# Substitutions in a nanobody against a DUF2007 domain

The target was a DUF2007 domain-containing protein from Alphaproteobacteria: MIEVLRTNDPVKLSYALSLLQDAGCEPFEADRFTASVEGSIGAIPRRILVPEEYAERAKRIVQELDEA

The starting binder was a 123-residue nanobody: QVQLVETGGGLVQAGGSLRLSCVASGGTSNIFATGWFRQAPGKERDFVAGITMRSGGTYYQDSVKGRFTISRDNAKNTVYLQMNSLKPEDTAVYYCKALVQDSYDPDRYTSVWGRGTLVTVSS

The predicted pose of the binder on its target:
């Protein structure tokens, strides 16, 4: 599994997950529930992982998501 | 080839509303996401809102949440941005962008941009 997105923005994460699913990249959300010893909510960014065979496609899609 | 045309821009008073339309033509079945971006004078182009074309998932920049709504009409190949409670800081050229999968290479995705439509919000 290859990491293709890491973000603290839960809405961006959900949007990217939907887009990668639509594109057939078989995304998996890691760190869905986080605990922090500092007590900060969202201190550990959430990640999207994909199988290696879809990593190039997924990375391209994430790059296009951020392009402005 | 996918082409995008924005309409619906204009002059409006603060507190008012506008609806932008982004009409797509060409290989529209290859569009996976459509988004709105805006560029104020002297600033970089910023993301506003996006929608995934198959699942309908939406994403909004924090400054527009609760005021702007992105939606789609697949029969018309159109994505809308309903902008309510407009503020002078919303003044910008608004662009739609489509994320398009290549017809021949399923691993290749590119962005297509519209020409933009000007929105001016007066106080």
């Amino acid at each position: 599994m290859i990491e293709v997105l890491r973000t603290n923005d839960p809405v961006k994460l959900s949007y990217a997950l939907s887009l990668l699913q639509d594109a057939g990249c078989e995304p998996f959300e890691a760190d869905r529930f986080t605990a922090s010893v500092e007590g900060s909510i969202g201190a550990i960014p959430r990640r999207i992982l994909v199988p290696e065979e879809y990593a190039e496609r997924a990375k391209r899609i994430v790059q296009e998501l951020d392009e402005a | 080839q996918v082409q995008l045309v924005e309409t619906g821009g204009g002059l409006v008073q603060a507190g008012g509303s506008l609806r932008l339309s982004c009409v797509a033509s060409g290989g529209t079945s290859n569009i996976f996401a459509t988004g709105w971006f805006r560029q104020a004078p002297g600033k970089e182009r910023d993301f506003v809102a996006g929608i995934t074309m198959r699942s309908g998932g939406t994403y909004y920049q924090d400054s527009v949440k609760g005021r702007f709504t992105i939606s789609r009409d697949n029969a018309k190949n159109t994505v809308y941005l309903q902008m309510n409670s407009l503020k002078p800081e919303d003044t910008a050229v608004y662009y739609c962008k489509a994320l398009v999968q290549d017809s021949y290479d399923p691993d290749r995705y590119t962005s297509v941009w519209g020409r933009g439509t000007l929105v001016t919000v007066s106080s």

Residues are numbered sequentially along each chain, without an antibody scheme. Every structure and binding effect described here was computed, not measured.

The site was largely helical. The binder's CDR1 and CDR2 faced the target helix bearing Tyr15, Ser18, Leu19 and Asp22. CDR3 lay along the helix bearing Arg57, Arg60, Ile61 and Glu64, and framework residues met the target's terminal Ala68. Each step modified the baseline, meaning the best design so far.

## Step 1: G57N, Y59F and L99D

G57N, Y59F and L99D appeared to compromise predicted binding severely. No reliable pose emerged. In CDR2, Gly57 had grazed target Tyr15, while Tyr59 had hydrogen-bonded to target Asp9. In CDR3, Leu99 had packed against target Leu19, Ile61 and Glu64. Aspartate seems ill suited to that oily, partly acidic pocket, though no substitution was isolated. The baseline stayed.

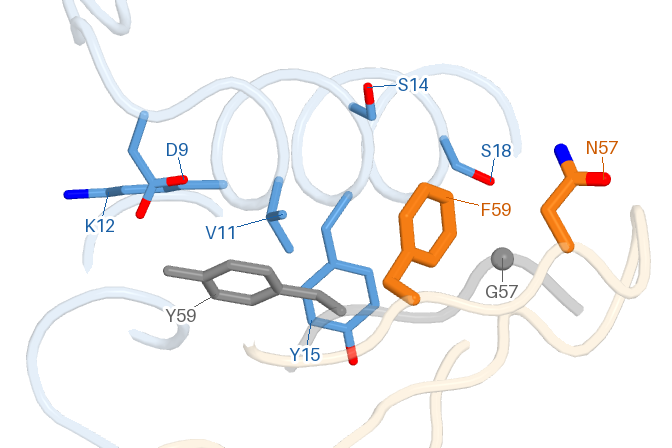
Y59F and G57N near target Asp9, Val11 and Tyr15, with old side chains gray, new ones orange and target residues blue. Each close-up shows one of several predicted models, with close polar atoms joined by dashes; the text goes by what most predictions agree on, which may be fewer bonds.

## Step 2: K97Y

With K97Y, predicted binding fell sharply. CDR3's Lys97 had hydrogen-bonded to the backbone of target Glu64 and Glu67, and the variant could not be placed confidently. Carbonyls at a helix end welcome positive charge, which tyrosine cannot supply, so that loss plausibly mattered. Lysine was retained.

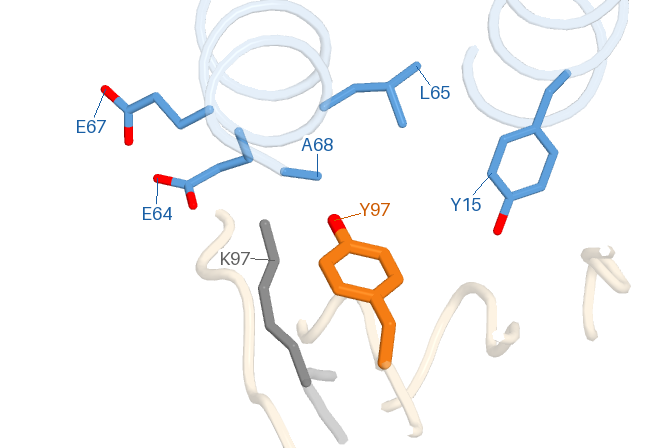
K97Y beside target Glu64, Leu65 and Glu67.

## Step 3: R54I and Y109F

For R54I and Y109F, the predicted call was little change. In CDR2, Ile54 still touched target Asp22 but lost arginine's hydrogen bond to its backbone. In CDR3, Phe109 packed on target Arg57 and Ile61 as tyrosine had, while binder Leu99 lost Ile61. The lost contacts seemed dispensable, but the pair was not adopted.

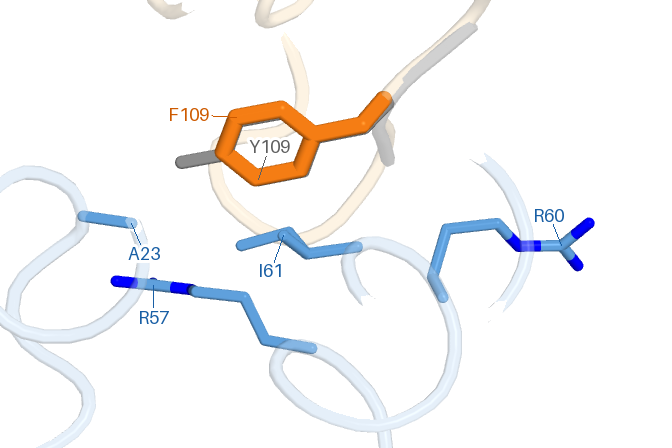
Y109F beside target Arg57, Arg60 and Ile61.

## Step 4: P106R and S111Q

P106R and S111Q appeared to weaken modelled binding. In CDR3, Pro106's backbone had hydrogen-bonded to target Arg57, and Ser111 to target Glu64. The new pose was uncertain. Charge repulsion, a looser loop or glutamine's extra length could each have contributed. Both were dropped.

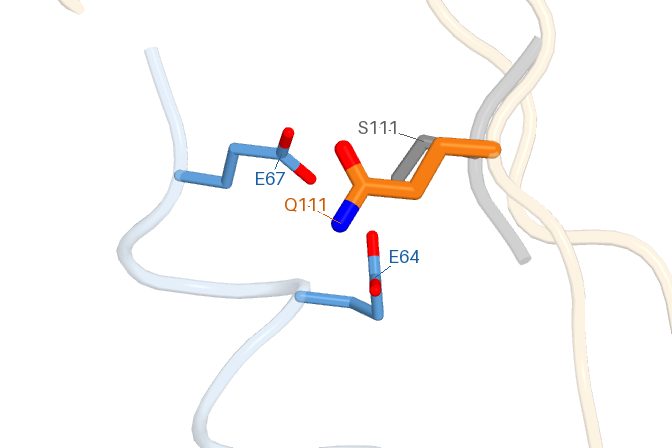
S111Q laid onto the earlier pose, near target Glu64 and Glu67.

## Step 5: T52D, T58I and K97H

Predicted binding went down with T52D, T58I and K97H, leaving no trustworthy pose. CDR2's Thr52 had packed on target Tyr15, Ser18 and Leu19, while Thr58 only brushed Val11. Aspartate may have clashed electrostatically with target Asp22, and histidine probably replaced Lys97's reach and charge poorly. The baseline held.

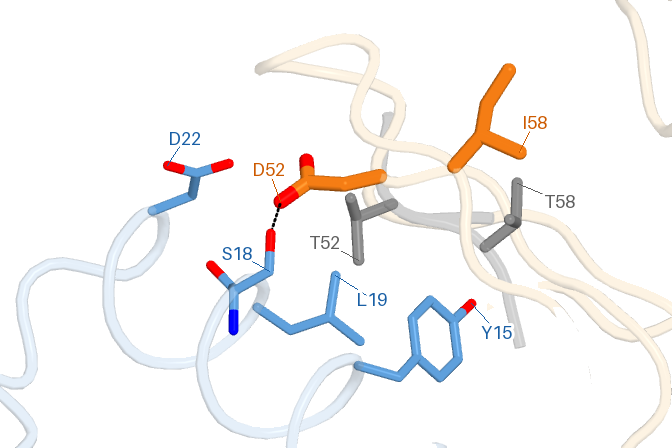
T52D and T58I near target Tyr15, Ser18, Leu19 and Asp22.

## Step 6: K97N and Y109L

The prediction for K97N and Y109L was much weaker binding, with no dependable pose. The binder gave up both the lysine that reached the target's helix end and the ring that covered target Arg57 and Ile61. Step 2 suggested that losing lysine might suffice, leaving leucine's effect unknown. Neither was kept.

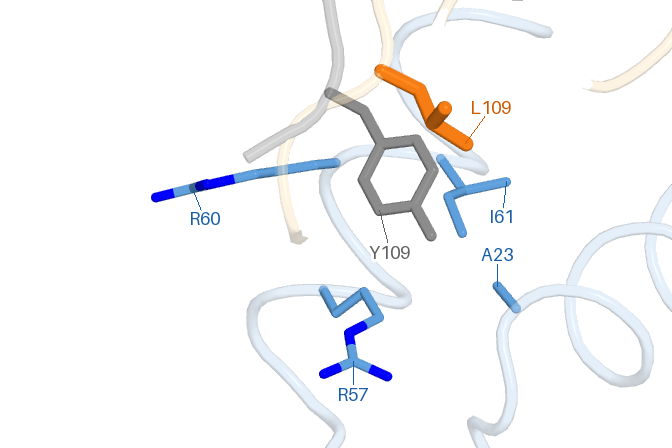
Y109L beside target Arg57 and Ile61.

## Step 7: G57D and L99T

G57D and L99T appeared to damage predicted binding badly, and the complex could not be modelled confidently. Threonine, shorter and more polar than leucine, may have underfilled the space between target Leu19 and Ile61. Replacing binder Gly57 may also have strained CDR2. Both were discarded.

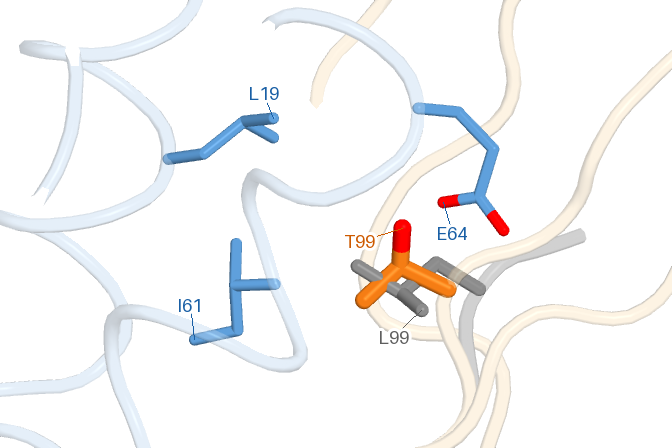
L99T among target Leu19, Ile61 and Glu64.

## Step 8: F32A and D107N

With F32A and D107N, predicted binding went up. CDR1's Phe32 had packed on target Asp22 and Ala23, whereas alanine merely grazed Leu19. CDR3's Asn107 still packed on target Arg57, with a hydrogen bond replacing the salt bridge.

Binder Ala33 and Phe47 gained contact with target Tyr15, and binder Ser55 bonded to target Ser18. Binder Tyr59 left target Asp9, Val11 and Lys12 for Ser14, Tyr15 and Ser18. Removing the bulky ring perhaps let the binder reseat, although the substitutions were not tested separately. This became the baseline.

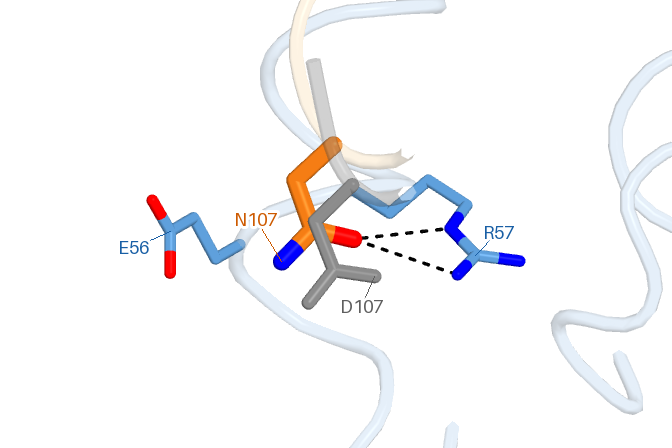
D107N beside target Glu56 and Arg57.

## Step 9: G50N, S55D and L99Y

For G50N, S55D and L99Y, the predicted call was a large loss, without a credible pose. CDR2's Gly50 had lain close to target Tyr15, and Ser55 had bonded to target Ser18 and Asp22. Asp55 would face a like charge, while Asn50 and Tyr99 might crowd the interface. None was carried forward.

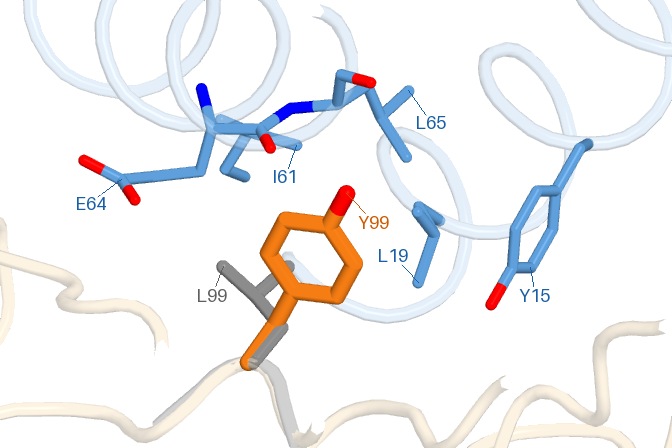
L99Y laid onto the earlier pose, near target Leu19, Ile61 and Glu64.

## Step 10: S55A

S55A appeared to undermine modelled binding severely. Alanine kept the backbone hydrogen bond to target Asp22 but lost the side-chain bonds to Ser18 and Asp22. Because only a hydroxyl had been removed, this was strong evidence that those bonds anchored CDR2. Serine stayed.

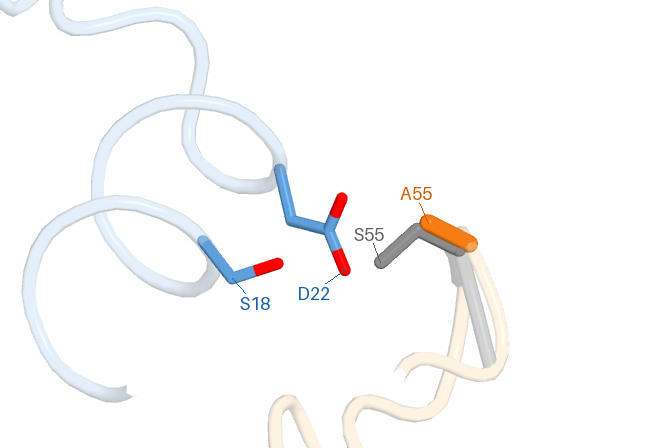
S55A beside target Ser18 and Asp22.

## Step 11: A33N and S111N

Expected binding dropped steeply with A33N and S111N, and the pose became unreliable. CDR1's Ala33 had nestled against target Tyr15 and Leu19, and binder Ser111 had bonded to target Glu64. Asparagine may have been too large at either position. The baseline was unchanged.

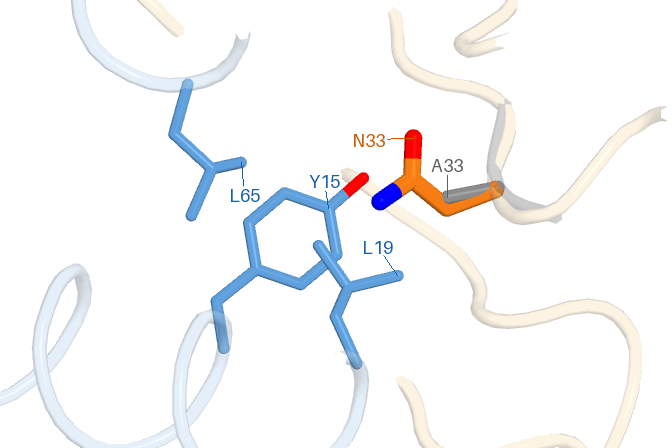
A33N laid onto the earlier pose, near target Tyr15 and Leu19.

## Step 12: T52N

The prediction for T52N was reduced binding. Asn52 bonded to target Ser18 and Asp22 and still touched Leu19, but no longer packed on Tyr15 or Ser18. Binder Ser55 lost all its bonds to Ser18 and Asp22, suggesting that asparagine had displaced a more valuable neighbor. Threonine was retained.

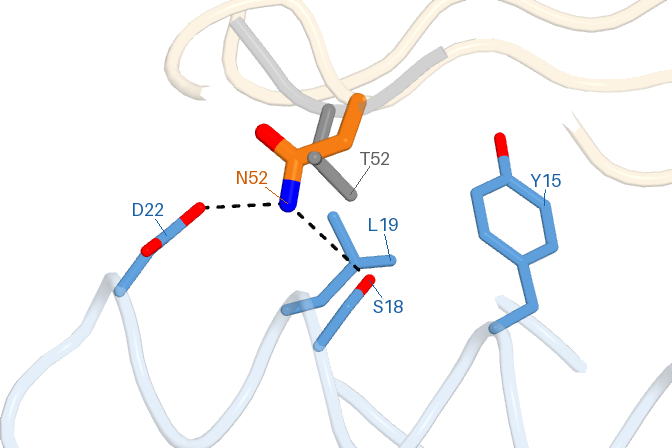
T52N among target Tyr15, Ser18, Leu19 and Asp22.

## Step 13: Y59R

Y59R appeared to compromise predicted binding heavily. Tyrosine had covered target Ser14, Tyr15 and Ser18, bonding to the last, whereas arginine lay toward Val11, Lys12 and Tyr15. Binder Ala33 and Phe47 lost target Tyr15, and binder Ser55 lost target Ser18. The ring probably supported this whole cluster, and it was kept.

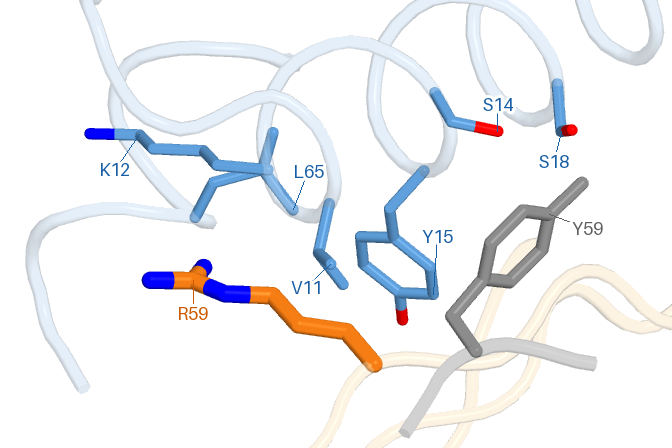
Y59R near target Val11, Lys12, Tyr15 and Ser18.

## Step 14: D105N, R108V and S111N

With D105N, R108V and S111N, all in CDR3, predicted binding declined. Position 105 had no steady contact before or after, and position 108 remained barely within reach of target Arg60. Asn111 bonded to target Glu64 and Glu67, so the contacts did not explain the decline. All three were dropped.

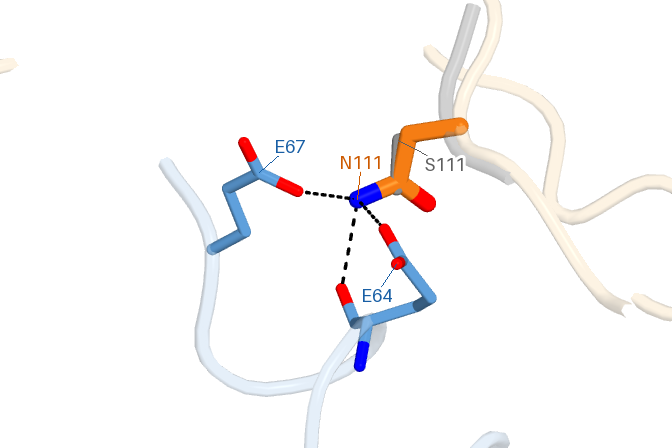
S111N beside target Glu64 and Glu67.

## Step 15: R108Y

For R108Y, the predicted call was enhanced binding. Arginine had scarcely touched target Arg60, but tyrosine packed against it and formed a hydrogen bond. Binder Tyr109 also gained packing and a backbone bond there. Exchanging a like charge for a ring, a good partner for arginine, likely helped. This became the baseline.

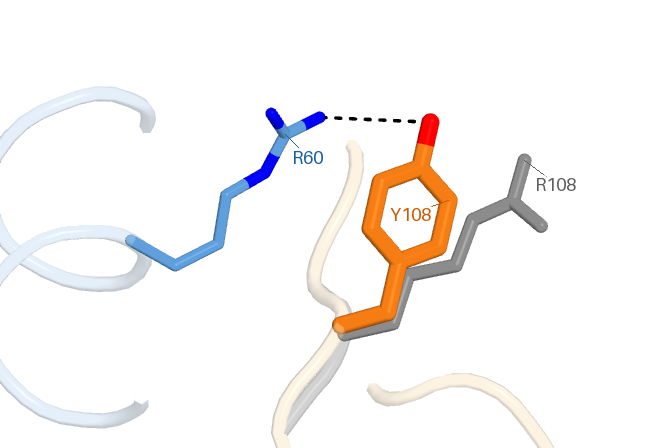
R108Y beside target Arg60.

## Step 16: A33S, T34I and Y59F

A33S, T34I and Y59F appeared to boost modelled binding. Ser33 added a hydrogen bond to target Tyr15 while losing Leu19, and CDR1's position 34 remained peripheral. Phe59 preserved tyrosine's packing without its bond to target Ser18, which binder Thr52 bonded instead. Binder Tyr108 lost its bond to target Arg60. No single substitution could be credited, and all three entered the baseline.

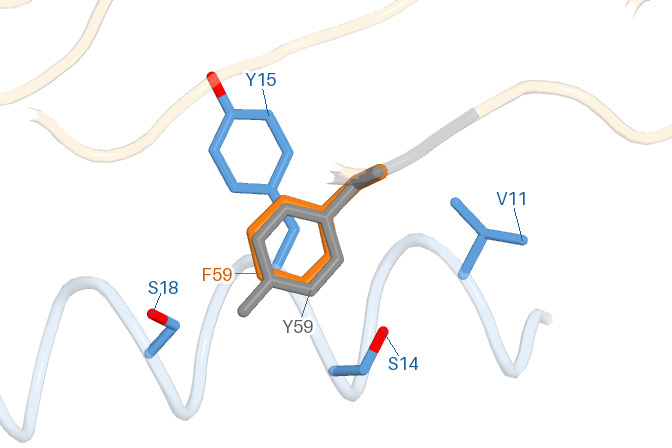
Y59F beside target Ser14, Tyr15 and Ser18.

## Step 17: F59L

Predicted binding plunged with F59L. Leucine touched target Val11 and Tyr15 but abandoned Ser14 and Ser18, and binder Thr52 and Ser55 both lost their bonds to Ser18. Together with step 13, this suggested that position 59 needed a flat aromatic ring, beyond mere hydrophobicity. Phenylalanine stayed.

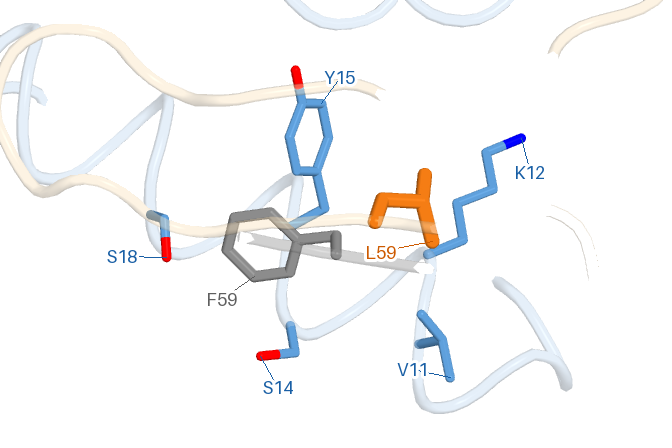
F59L near target Val11, Ser14, Tyr15 and Ser18.

## Step 18: I34R

The prediction for I34R was weaker binding. Both side chains only skimmed target Tyr15. Binder Ser33 gained target Leu19, and binder Ser111 lost a bond to target Glu67. These shifts explained little, though arginine may have disturbed the nanobody's own packing. Isoleucine was kept.

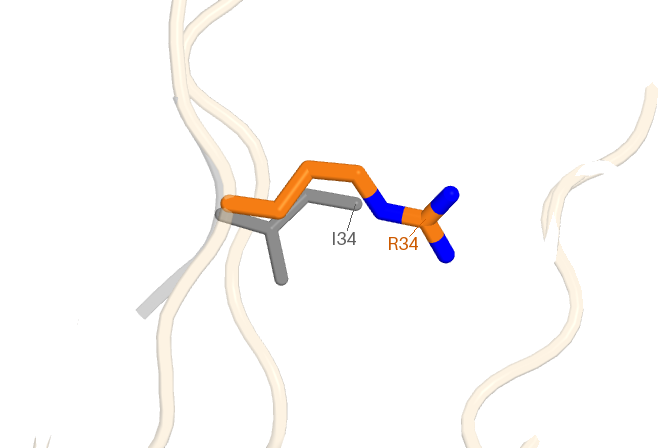
I34R, with no target residue close enough to be drawn.

## Step 19: Y109F

Y109F appeared neutral for predicted binding. Phenylalanine preserved the packing on target Arg57, Arg60 and Ile61 and made a backbone bond to Arg60. As in step 3, the hydroxyl seemed unnecessary. The baseline kept tyrosine.

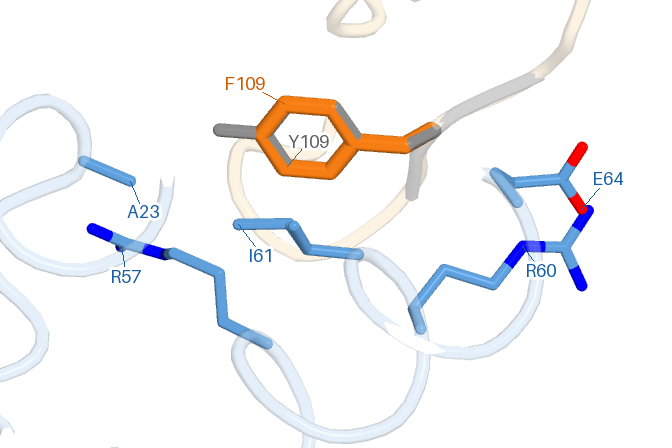
Y109F beside target Arg57, Arg60 and Ile61.

## The final design

The best design came from step 16 and carried F32A, A33S, T34I, Y59F, D107N and R108Y. It had a confidently modelled interface and was predicted to bind far better than the start.

Its sequence was: QVQLVETGGGLVQAGGSLRLSCVASGGTSNIASIGWFRQAPGKERDFVAGITMRSGGTFYQDSVKGRFTISRDNAKNTVYLQMNSLKPEDTAVYYCKALVQDSYDPNYYTSVWGRGTLVTVSS

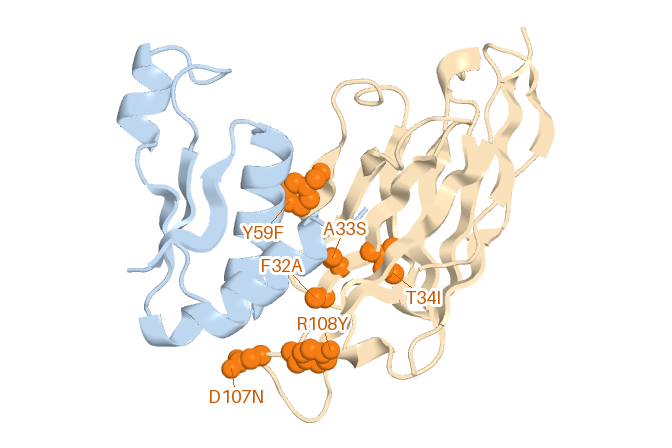
The final complex, with the target pale blue, the binder pale orange and the changed side chains as orange spheres.

## What this target wants

Along the target's Tyr15 helix, the predictions favored small, well-placed hydroxyls beside an aromatic ring. Binder Ser55 bridged target Ser18 and Asp22, Thr52 packed alongside it, and phenylalanine or tyrosine at 59 covered target Ser14, Tyr15 and Ser18. Small residues at binder positions 32 and 33 accompanied gains, though only in combinations.

Along the other helix, they favored Lys97 reaching the backbone of target Glu64 and Glu67, Tyr108 against target Arg60, and either tyrosine or phenylalanine at 109 over target Arg57 and Ile61. Binder Leu99 and Ser111 also seemed worth keeping, although neither was changed alone.

The predictions argued against removing the binder's Ser55 hydroxyl, its ring at 59 or its lysine at 97, and against asparagine at 52 or arginine at 34. They also suggested judging each new hydrogen bond by what it cost the neighboring residues.